Fitting a minibinder to a bacterial acetyltransferase domain

A glutamate projects from a helix at the heart of this site, with arginines close by and a strand running alongside. The target is an N-acetyltransferase domain-containing protein from Gluconobacter wancherniae, and the design facing it is a 73-residue minibinder. Every structure and binding outcome here is a computed prediction, and none has been measured in the lab.

Target sequence: MGKKKAPDYSITDIRLEDCLPIRQRVLGPTLTQDECRVPHDETACHLGGYLNSDLIACVSLFRLDADTVQLRKFAVLPEFQGHGLGSLIIQSTFERCREQGFSLMTLDARVTATRFYDKHGMTPVGDIFFKGTIKHIRMIKPL

Starting binder: MSEEEREREEFERLARELAERLEEEYRKRYPYAVVKFRIKGGIAYARLKYEKDGKRYTIYFPYIFEDLKELMR

Folding the sequences together gives this model.
């Protein structure tokens, strides 16, 4: 059965407390919601991706300096993965950061996620490192 | 005009028309609402800015070309 109308996606600012359930469910299912907090969350910018009126994704943006922003905690609820929604959200996030005057984005990607970020114009820099037991690599993108 | 240029012009035209329609719709409730569009990487972003209770809000609505053709049919 084909779709009868296009989905209504939007991306806008949300509160930290809106991010925590999504972070927990997608990124830290063995943690409490409070344990899903990270340093500087209280001053970060948090964006949510909506499908119609349902919040289904989040991402958090941390200013490193006047020109550089760090992306963390990008998560899409599992039942909404696989349909290009992550791509729409990350691209909208880039636009939001450009509007704010940032010229460089960085993130520490799990090695298993580098393919996704690479296709959106991020390139790896430096060596693989560990956060806990999980391999990571830093990636950057000019904005 | 090449086929690629023709498609790009149609995408821009549909995006502009959508932004105008969204602006008119939101101005019914938020008189100073502004919608502008920008196309980058094959996506048209309708950026809505409006004011509610003295606070400013920004929402992005991303569309691919096929979505715009369906919506503006």
């Amino acid at each position: 059965m084909g779709k009868k109308k296009a989905p209504d996606y939007s991306i806008t600012d949300i509160r930290l407390e809106d991010c925590l359930p999504i972070r927990q469910r997608v990124l830290g299912p063995t943690l409490t919601q409070d344990e899903c907090r990270v340093p500087h969350d209280e001053t970060a910018c948090h964006l949510g991706g909506y499908l119609n009126s349902d919040l289904i994704a989040c991402v958090s943006l941390f200013r490193l300096d006047a020109d550089t922003v760090q992306l963390r905690k990008f998560a899409v609820l599992p039942e909404f993965q696989g349909h290009g929604l992550g791509s729409l959200i990350i691209q909208s996030t880039f636009e939001r950061c450009r509007e704010q005057g940032f010229s460089l984005m960085t993130l520490d990607a799990r090695v298993t996620a580098t393919r996704f970020y690479d296709k959106h114009g991020m390139t790896p820099v430096g060596d693989i490192f560990f956060k806990g037991t999980i391999k990571h690599i830093r990636m950057i993108k000019p904005l | 005009m090449s086929e690629e240029e023709r498609e790009r012009e149609e995408f821009e035209r549909l995006a502009r028309e959508l932004a105008e329609r969204l602006e008119e719709e939101y101005r019914k409730r938020y008189p100073y609402a502004v919608v502008k569009f920008r196309i980058k990487g094959g996506i048209a972003y309708a950026r809505l800015k409006y004011e509610k209770d003295g606070k400013r809000y920004t929402i992005y609505f991303p569309y691919i070309f096929e979505d715009l053709k369906e919506l503006m049919r």

That glutamate is the target's Glu95. The binder meets its helix with a three-stranded sheet, whose third strand also pairs with the target's strand at Ile11. Each trial mutates the current lead, which is initially the starting binder.

Trial 1. The Phe61Val variant is predicted to bind more weakly than the current lead. Phe61, on the binder's third strand, rests against the target's Ser10, and with valine there is no reliable bound structure. The smaller side chain may cover too little of the target's strand.

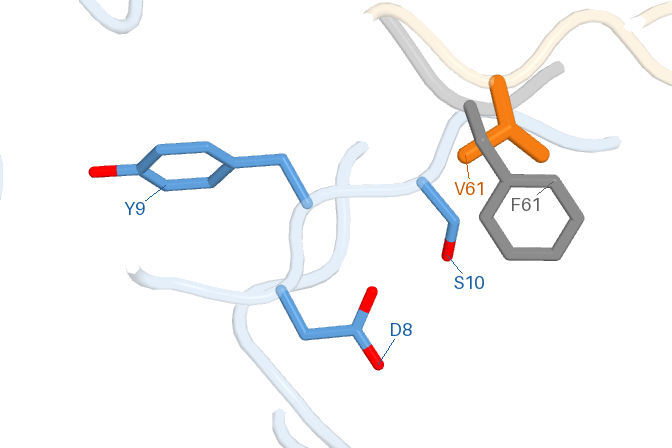
Phe61Val overlaid on the earlier design's pose near target Asp8, Tyr9 and Ser10, with the old side chain gray, the new one orange and target residues blue. These views use one predicted model apiece and draw its polar contacts as dashes; some don't hold up in repeat predictions, and the text doesn't count them.

Trial 2. When the binder takes on Ser2Thr, its predicted affinity holds about steady. The position sits in a loop at the start of the chain, and neither side chain keeps a lasting contact with the target.

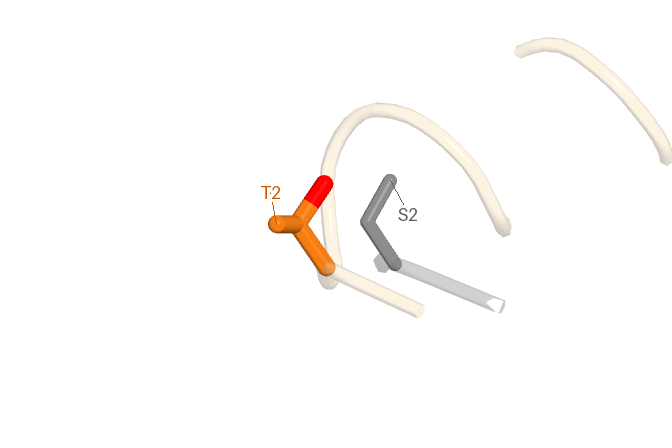
Ser2Thr, with no target residue near enough to draw.

Trial 3. With Tyr60Val, the modelled binder appears to hold the target far less tightly. Tyr60, on the third strand, makes a backbone hydrogen bond with the target's Ile11, lies against Glu95 and Arg96, and hydrogen-bonds to Glu99. The valine variant cannot be placed with confidence, perhaps because a short side chain cannot reach from strand to helix.

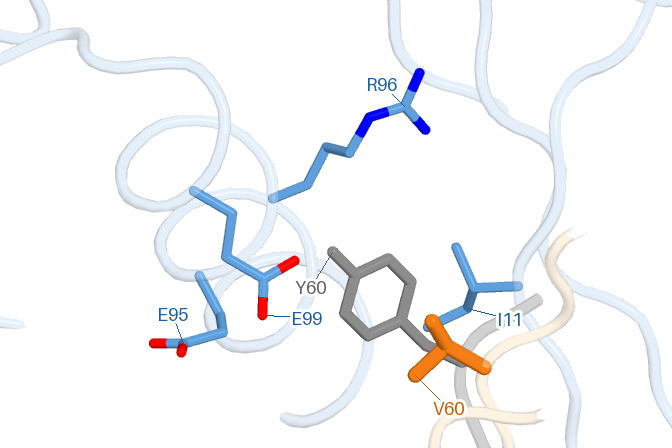
Tyr60Val with target Ile11, Glu95, Arg96 and Glu99.

Trial 4. The predicted affinity with Tyr45Leu exceeds that of the current lead. On the binder's second strand, tyrosine presses against the target's Gln91, Ser92 and Glu95, and leucine keeps the contacts with Ser92 and Glu95. The binder's Tyr60 now also touches Ile11 and Ser92, so removing the bulky ring may let the sheet settle more snugly. Elsewhere, binder Lys40 stops leaning on target Arg98, and binder Arg73 comes near target Lys3. This variant becomes the current lead.

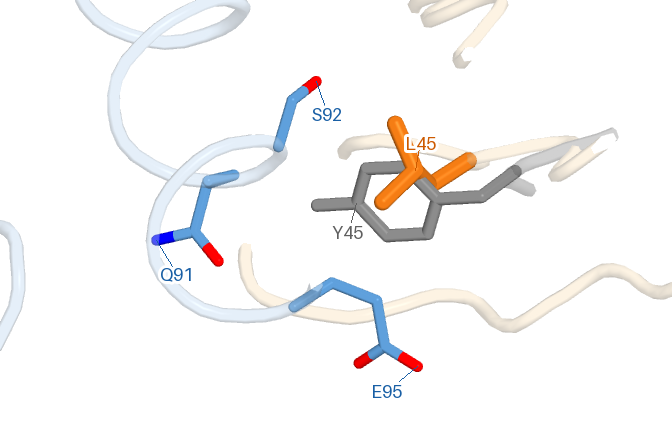
Tyr45Leu with target Gln91, Ser92 and Glu95.

Trial 5. According to the model, Tyr60Trp probably lowers affinity. Tyrosine fits among the target's Ile11, Ser92, Glu95 and Arg96, whereas tryptophan yields no dependable pose. Its double ring may be too broad for that space, and it lacks the hydroxyl that meets Glu99.

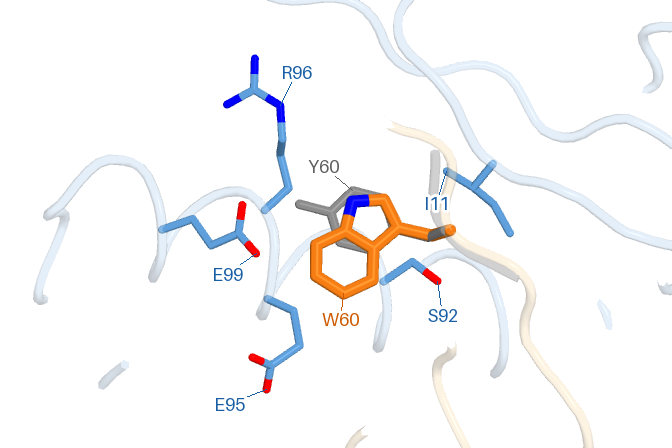
Tyr60Trp with target Ile11, Ser92, Glu95, Arg96 and Glu99.

Trial 6. With Ile43Pro, predicted binding weakens sharply. Ile43, on the binder's second strand, nestles against the target's Ser87, Leu88 and Gln91, and the proline variant finds no convincing position. Proline has less reach and no backbone NH, so it may both lose the packing and distort the strand.

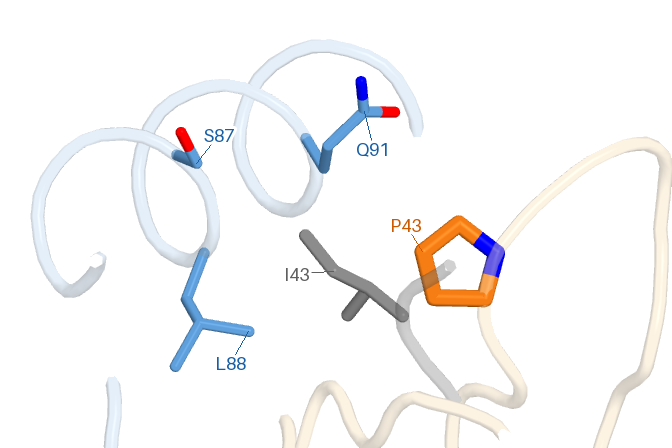
Ile43Pro with target Ser87, Leu88 and Gln91.

Trial 7. The Glu70Gln variant is expected to bind about as strongly as the current lead. In the binder's second helix, glutamate brushes the target's Lys3 and Ala6, while glutamine touches Lys4 instead. Binder Arg38 also gains contact with Arg98, and binder Arg73 moves away from Lys3. The charge at this fringe position seems to matter little, and Glu70 stays.

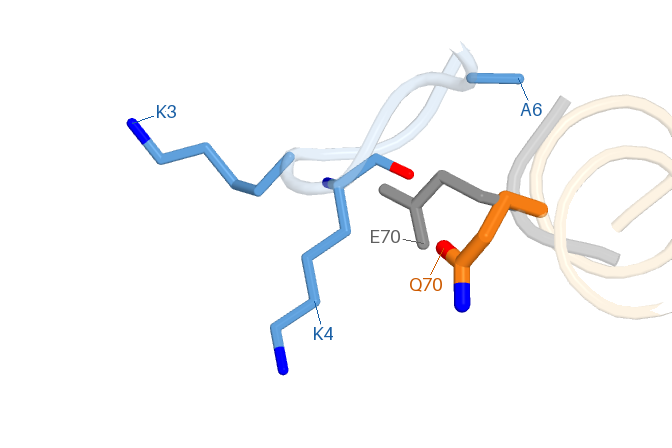
Glu70Gln with target Lys3, Lys4 and Ala6.

Trial 8. Introducing Arg73Ser leaves computed affinity roughly unchanged. The binder's last residue touches the target's Lys3, positive against positive, and serine makes no persistent contact. Either the repulsion is minor or its relief offsets the lost packing. Arg73 stays.

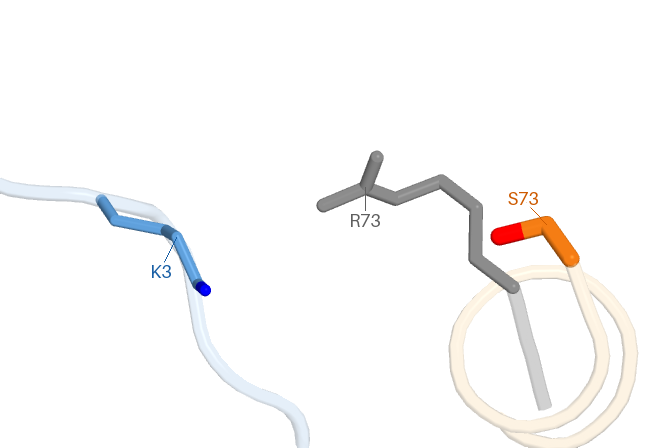
Arg73Ser with target Lys3.

Trial 9. With Tyr60Phe, the binder appears in the model to bind less tightly. Phenylalanine preserves the backbone bond to the target's Ile11 and the packing on Ser92, Glu95 and Arg96. It loses the packing against Ile11 and the hydrogen bond to Glu99. The ring thus seems able to hold the pose, with the hydroxyl adding something through bonding or fit.

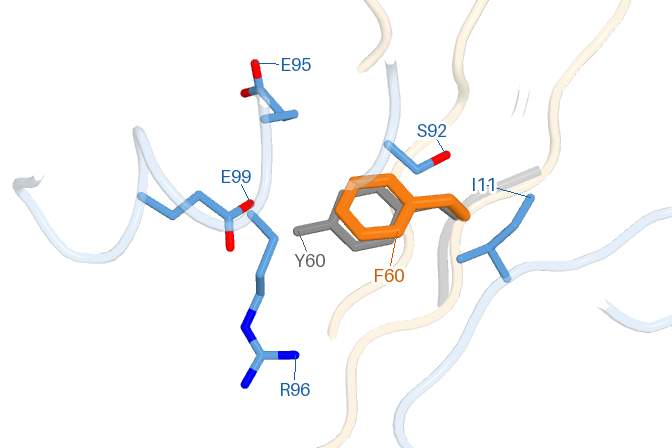
Tyr60Phe with target Ile11, Ser92, Glu95, Arg96 and Glu99.

Trial 10. The affinity predicted for Arg38Val about equals that of the current lead. Arg38, on the binder's first strand, forms a salt bridge with the target's Glu95 but also sits near the positive Arg98. Valine simply rests on Glu95. Losing an attraction and a repulsion together may cancel out, and Arg38 stays.

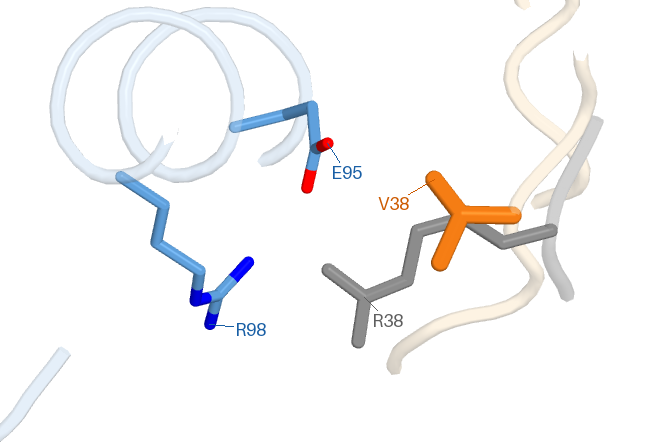
Arg38Val with target Glu95 and Arg98.

Trial 11. By the model's estimate, Tyr60Gly probably cuts affinity steeply. Glycine removes the whole side chain that spans the target's strand and helix, and no trustworthy pose remains. Its flexibility may also loosen the binder strand that pairs with Ile11.

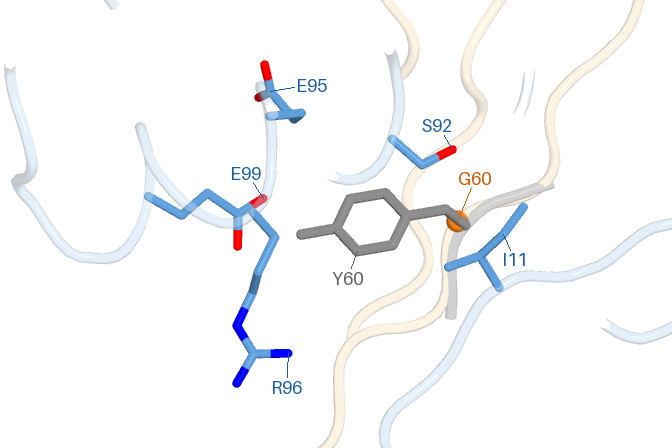
Tyr60Gly overlaid on the earlier design's pose, with target Ile11, Ser92, Glu95, Arg96 and Glu99.

Trial 12. With Ile43Leu, computed binding weakens. Leucine matches isoleucine in size and greasiness, yet the fit against the target's Ser87, Leu88 and Gln91 gives way to an uncertain placement. Shape may be the reason, since isoleucine branches next to the backbone, which suits a strand.

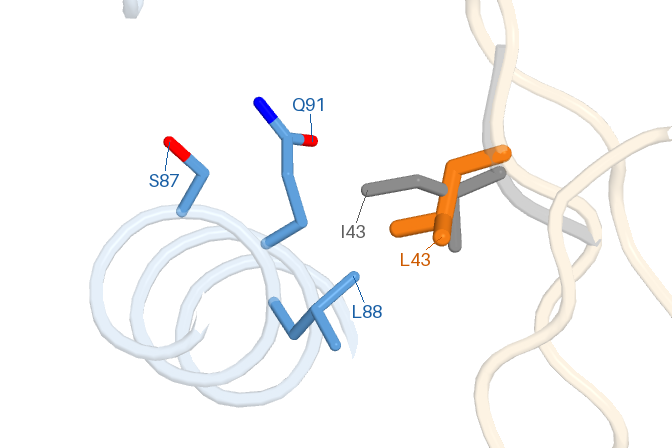
Ile43Leu with target Ser87, Leu88 and Gln91.

Trial 13. The Ile59Phe variant is predicted to bind more weakly than the current lead. Both side chains, on the binder's third strand, touch the target's Thr12, and the only other difference is that binder Arg73 leaves the vicinity of Lys3. The contacts do not explain the drop.

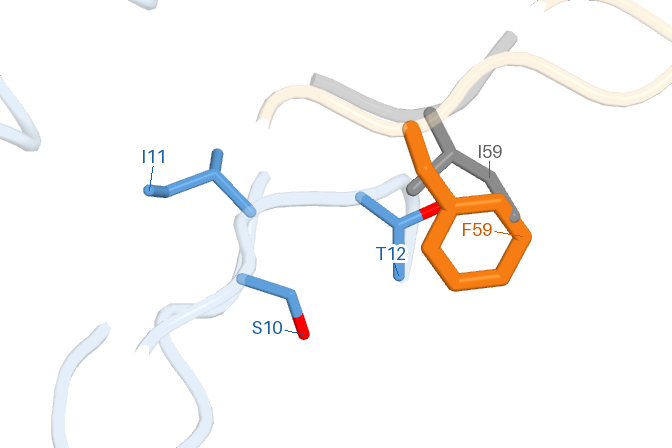
Ile59Phe with target Ser10, Ile11 and Thr12.

Trial 14. When the binder takes on Lys40Glu, its predicted affinity rises a great deal. Lysine on the first strand holds a positive charge close to the target's Arg98. Glutamate instead forms salt bridges with Arg98 and Lys141 and lies against Gln91. Turning repulsion into attraction is the likely source of the gain. Meanwhile, binder Ile59 loses touch with Thr12, and binder Arg73 is no longer near Lys3. This variant, which keeps Leu45, becomes the current lead.

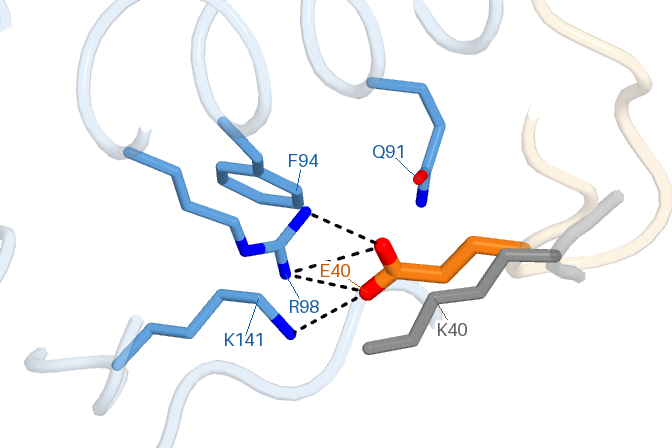
Lys40Glu with target Gln91, Phe94, Arg98 and Lys141.

Trial 15. With Pro62Leu, the modelled binder appears to grip far less tightly. Pro62, on the third strand, tucks against the target's Tyr9, Ile11 and Leu88, and leucine leaves the binding geometry unresolved. This hydrophobic nook may need proline's compact ring, its fixed backbone shape, or both.

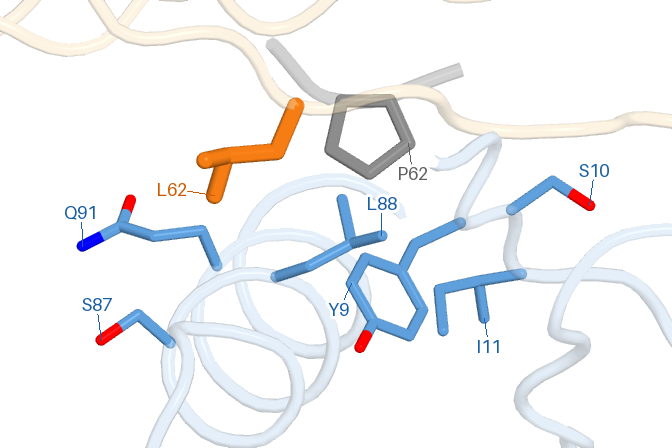
Pro62Leu with target Tyr9, Ser10, Ile11, Ser87, Leu88 and Gln91.

Trial 16. The computed affinity with Tyr60Glu trails far behind that of the current lead. The ring that lies across the target's helix is gone, and no credible pose emerges. A negative charge between the target's Glu95 and Glu99 probably adds to the cost, even with Arg96 nearby.

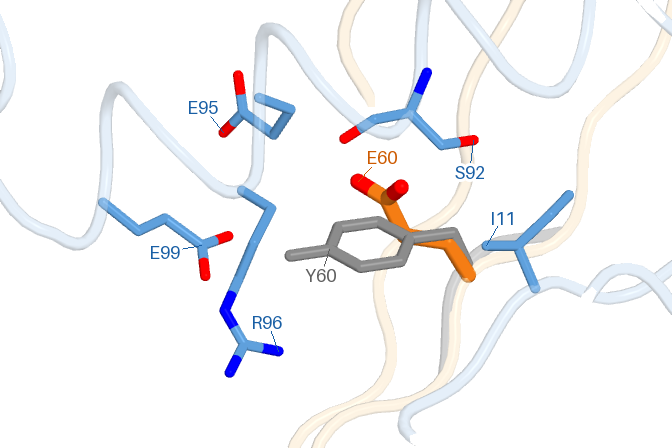
Tyr60Glu overlaid on the earlier design's pose, with target Ile11, Ser92, Glu95, Arg96 and Glu99.

Trial 17. According to the model, Leu45His probably lowers affinity by a wide margin. Leucine sits against the target's Ser92 and Glu95, while the histidine variant has no well-defined placement. A rigid, polar ring may be hard to accommodate so close to the helix.

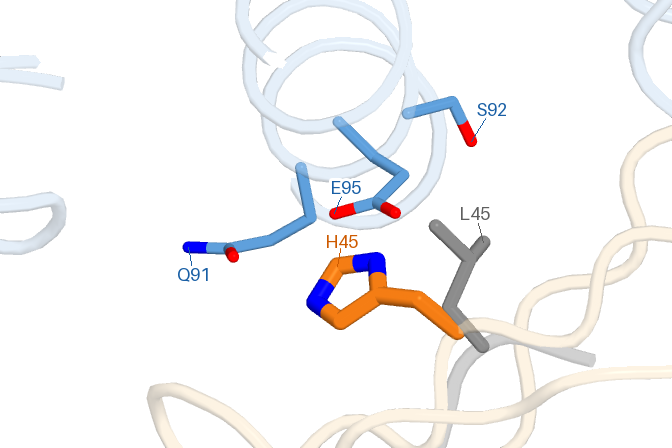
Leu45His overlaid on the earlier design's pose, with target Gln91, Ser92 and Glu95.

Trial 18. With Leu45Gln, predicted binding weakens. Glutamine hydrogen-bonds to the target's Ser92 and the backbone of Leu88, and packs against Gln91 and Ser92, but loses leucine's contact with Glu95. The new bonds may not repay the cost of taking a polar group out of water.

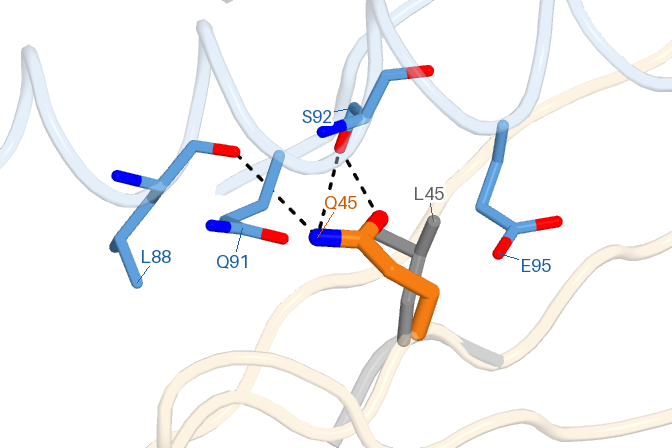
Leu45Gln with target Leu88, Gln91, Ser92 and Glu95.

Trial 19. The Leu45Val variant is predicted to bind more strongly than the current lead. Valine keeps the contacts with the target's Ser92 and Glu95 and adds Gln91, and binder Arg38 now packs against Glu95 too. The gain comes even though binder Glu40 nears the like-charged Glu95, and binder Tyr60 loses its Ser92 contact and its hydrogen bond to Glu99. A small, nonpolar, strand-friendly side chain seems to suit this spot, and the variant becomes the current lead.

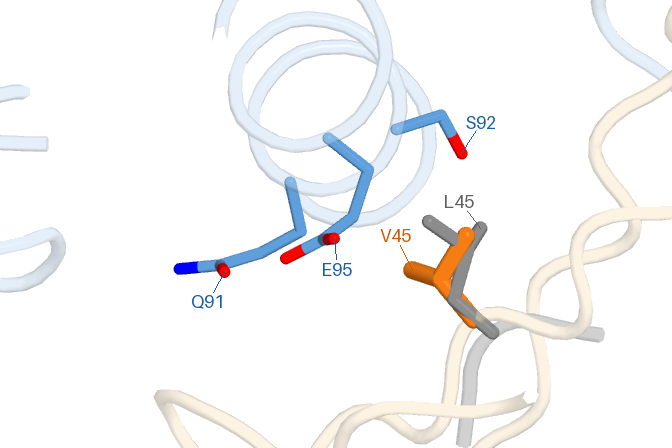
Leu45Val with target Gln91, Ser92 and Glu95.

The best design overall is the starting binder with Lys40Glu/Tyr45Val. It is predicted to bind far more strongly than the start, with a confidently modelled interface.

Final binder: MSEEEREREEFERLARELAERLEEEYRKRYPYAVVKFRIEGGIAVARLKYEKDGKRYTIYFPYIFEDLKELMR

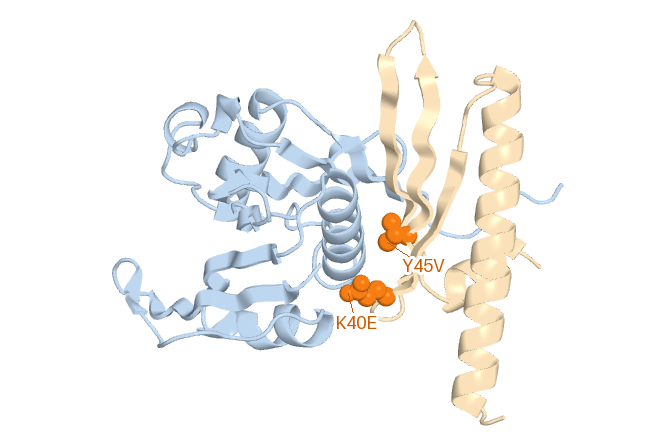
The final complex, with the target pale blue, the binder pale orange and the side chains that differ from the start shown as orange spheres.

The predictions favor a binder that pairs with the target's strand and lays closely fitting side chains against the neighboring helix. Binder position 60 wants tyrosine, whose ring bridges the target's Ile11, Glu95 and Arg96. Every replacement tried fares worse, although the final design manages without the hydrogen bond to Glu99. Position 45 does best with a small nonpolar residue, valine ahead of leucine. Around the target's Leu88, the model prefers the binder's Ile43 and Pro62, and along the target's strand it prefers Ile59 and Phe61.

For charge, the predictions favor glutamate at binder position 40, facing the target's Arg98 and Lys141. The binder's Arg47 and Lys49 form salt bridges with Glu99, though no trial tests their worth. Binder positions 2, 38, 70 and 73 tolerate the substitutions tried. The choices to avoid are a positive charge at 40, a ring or polar side chain at 45, proline or leucine at 43, leucine at 62 and, above all, a small or acidic residue at 60.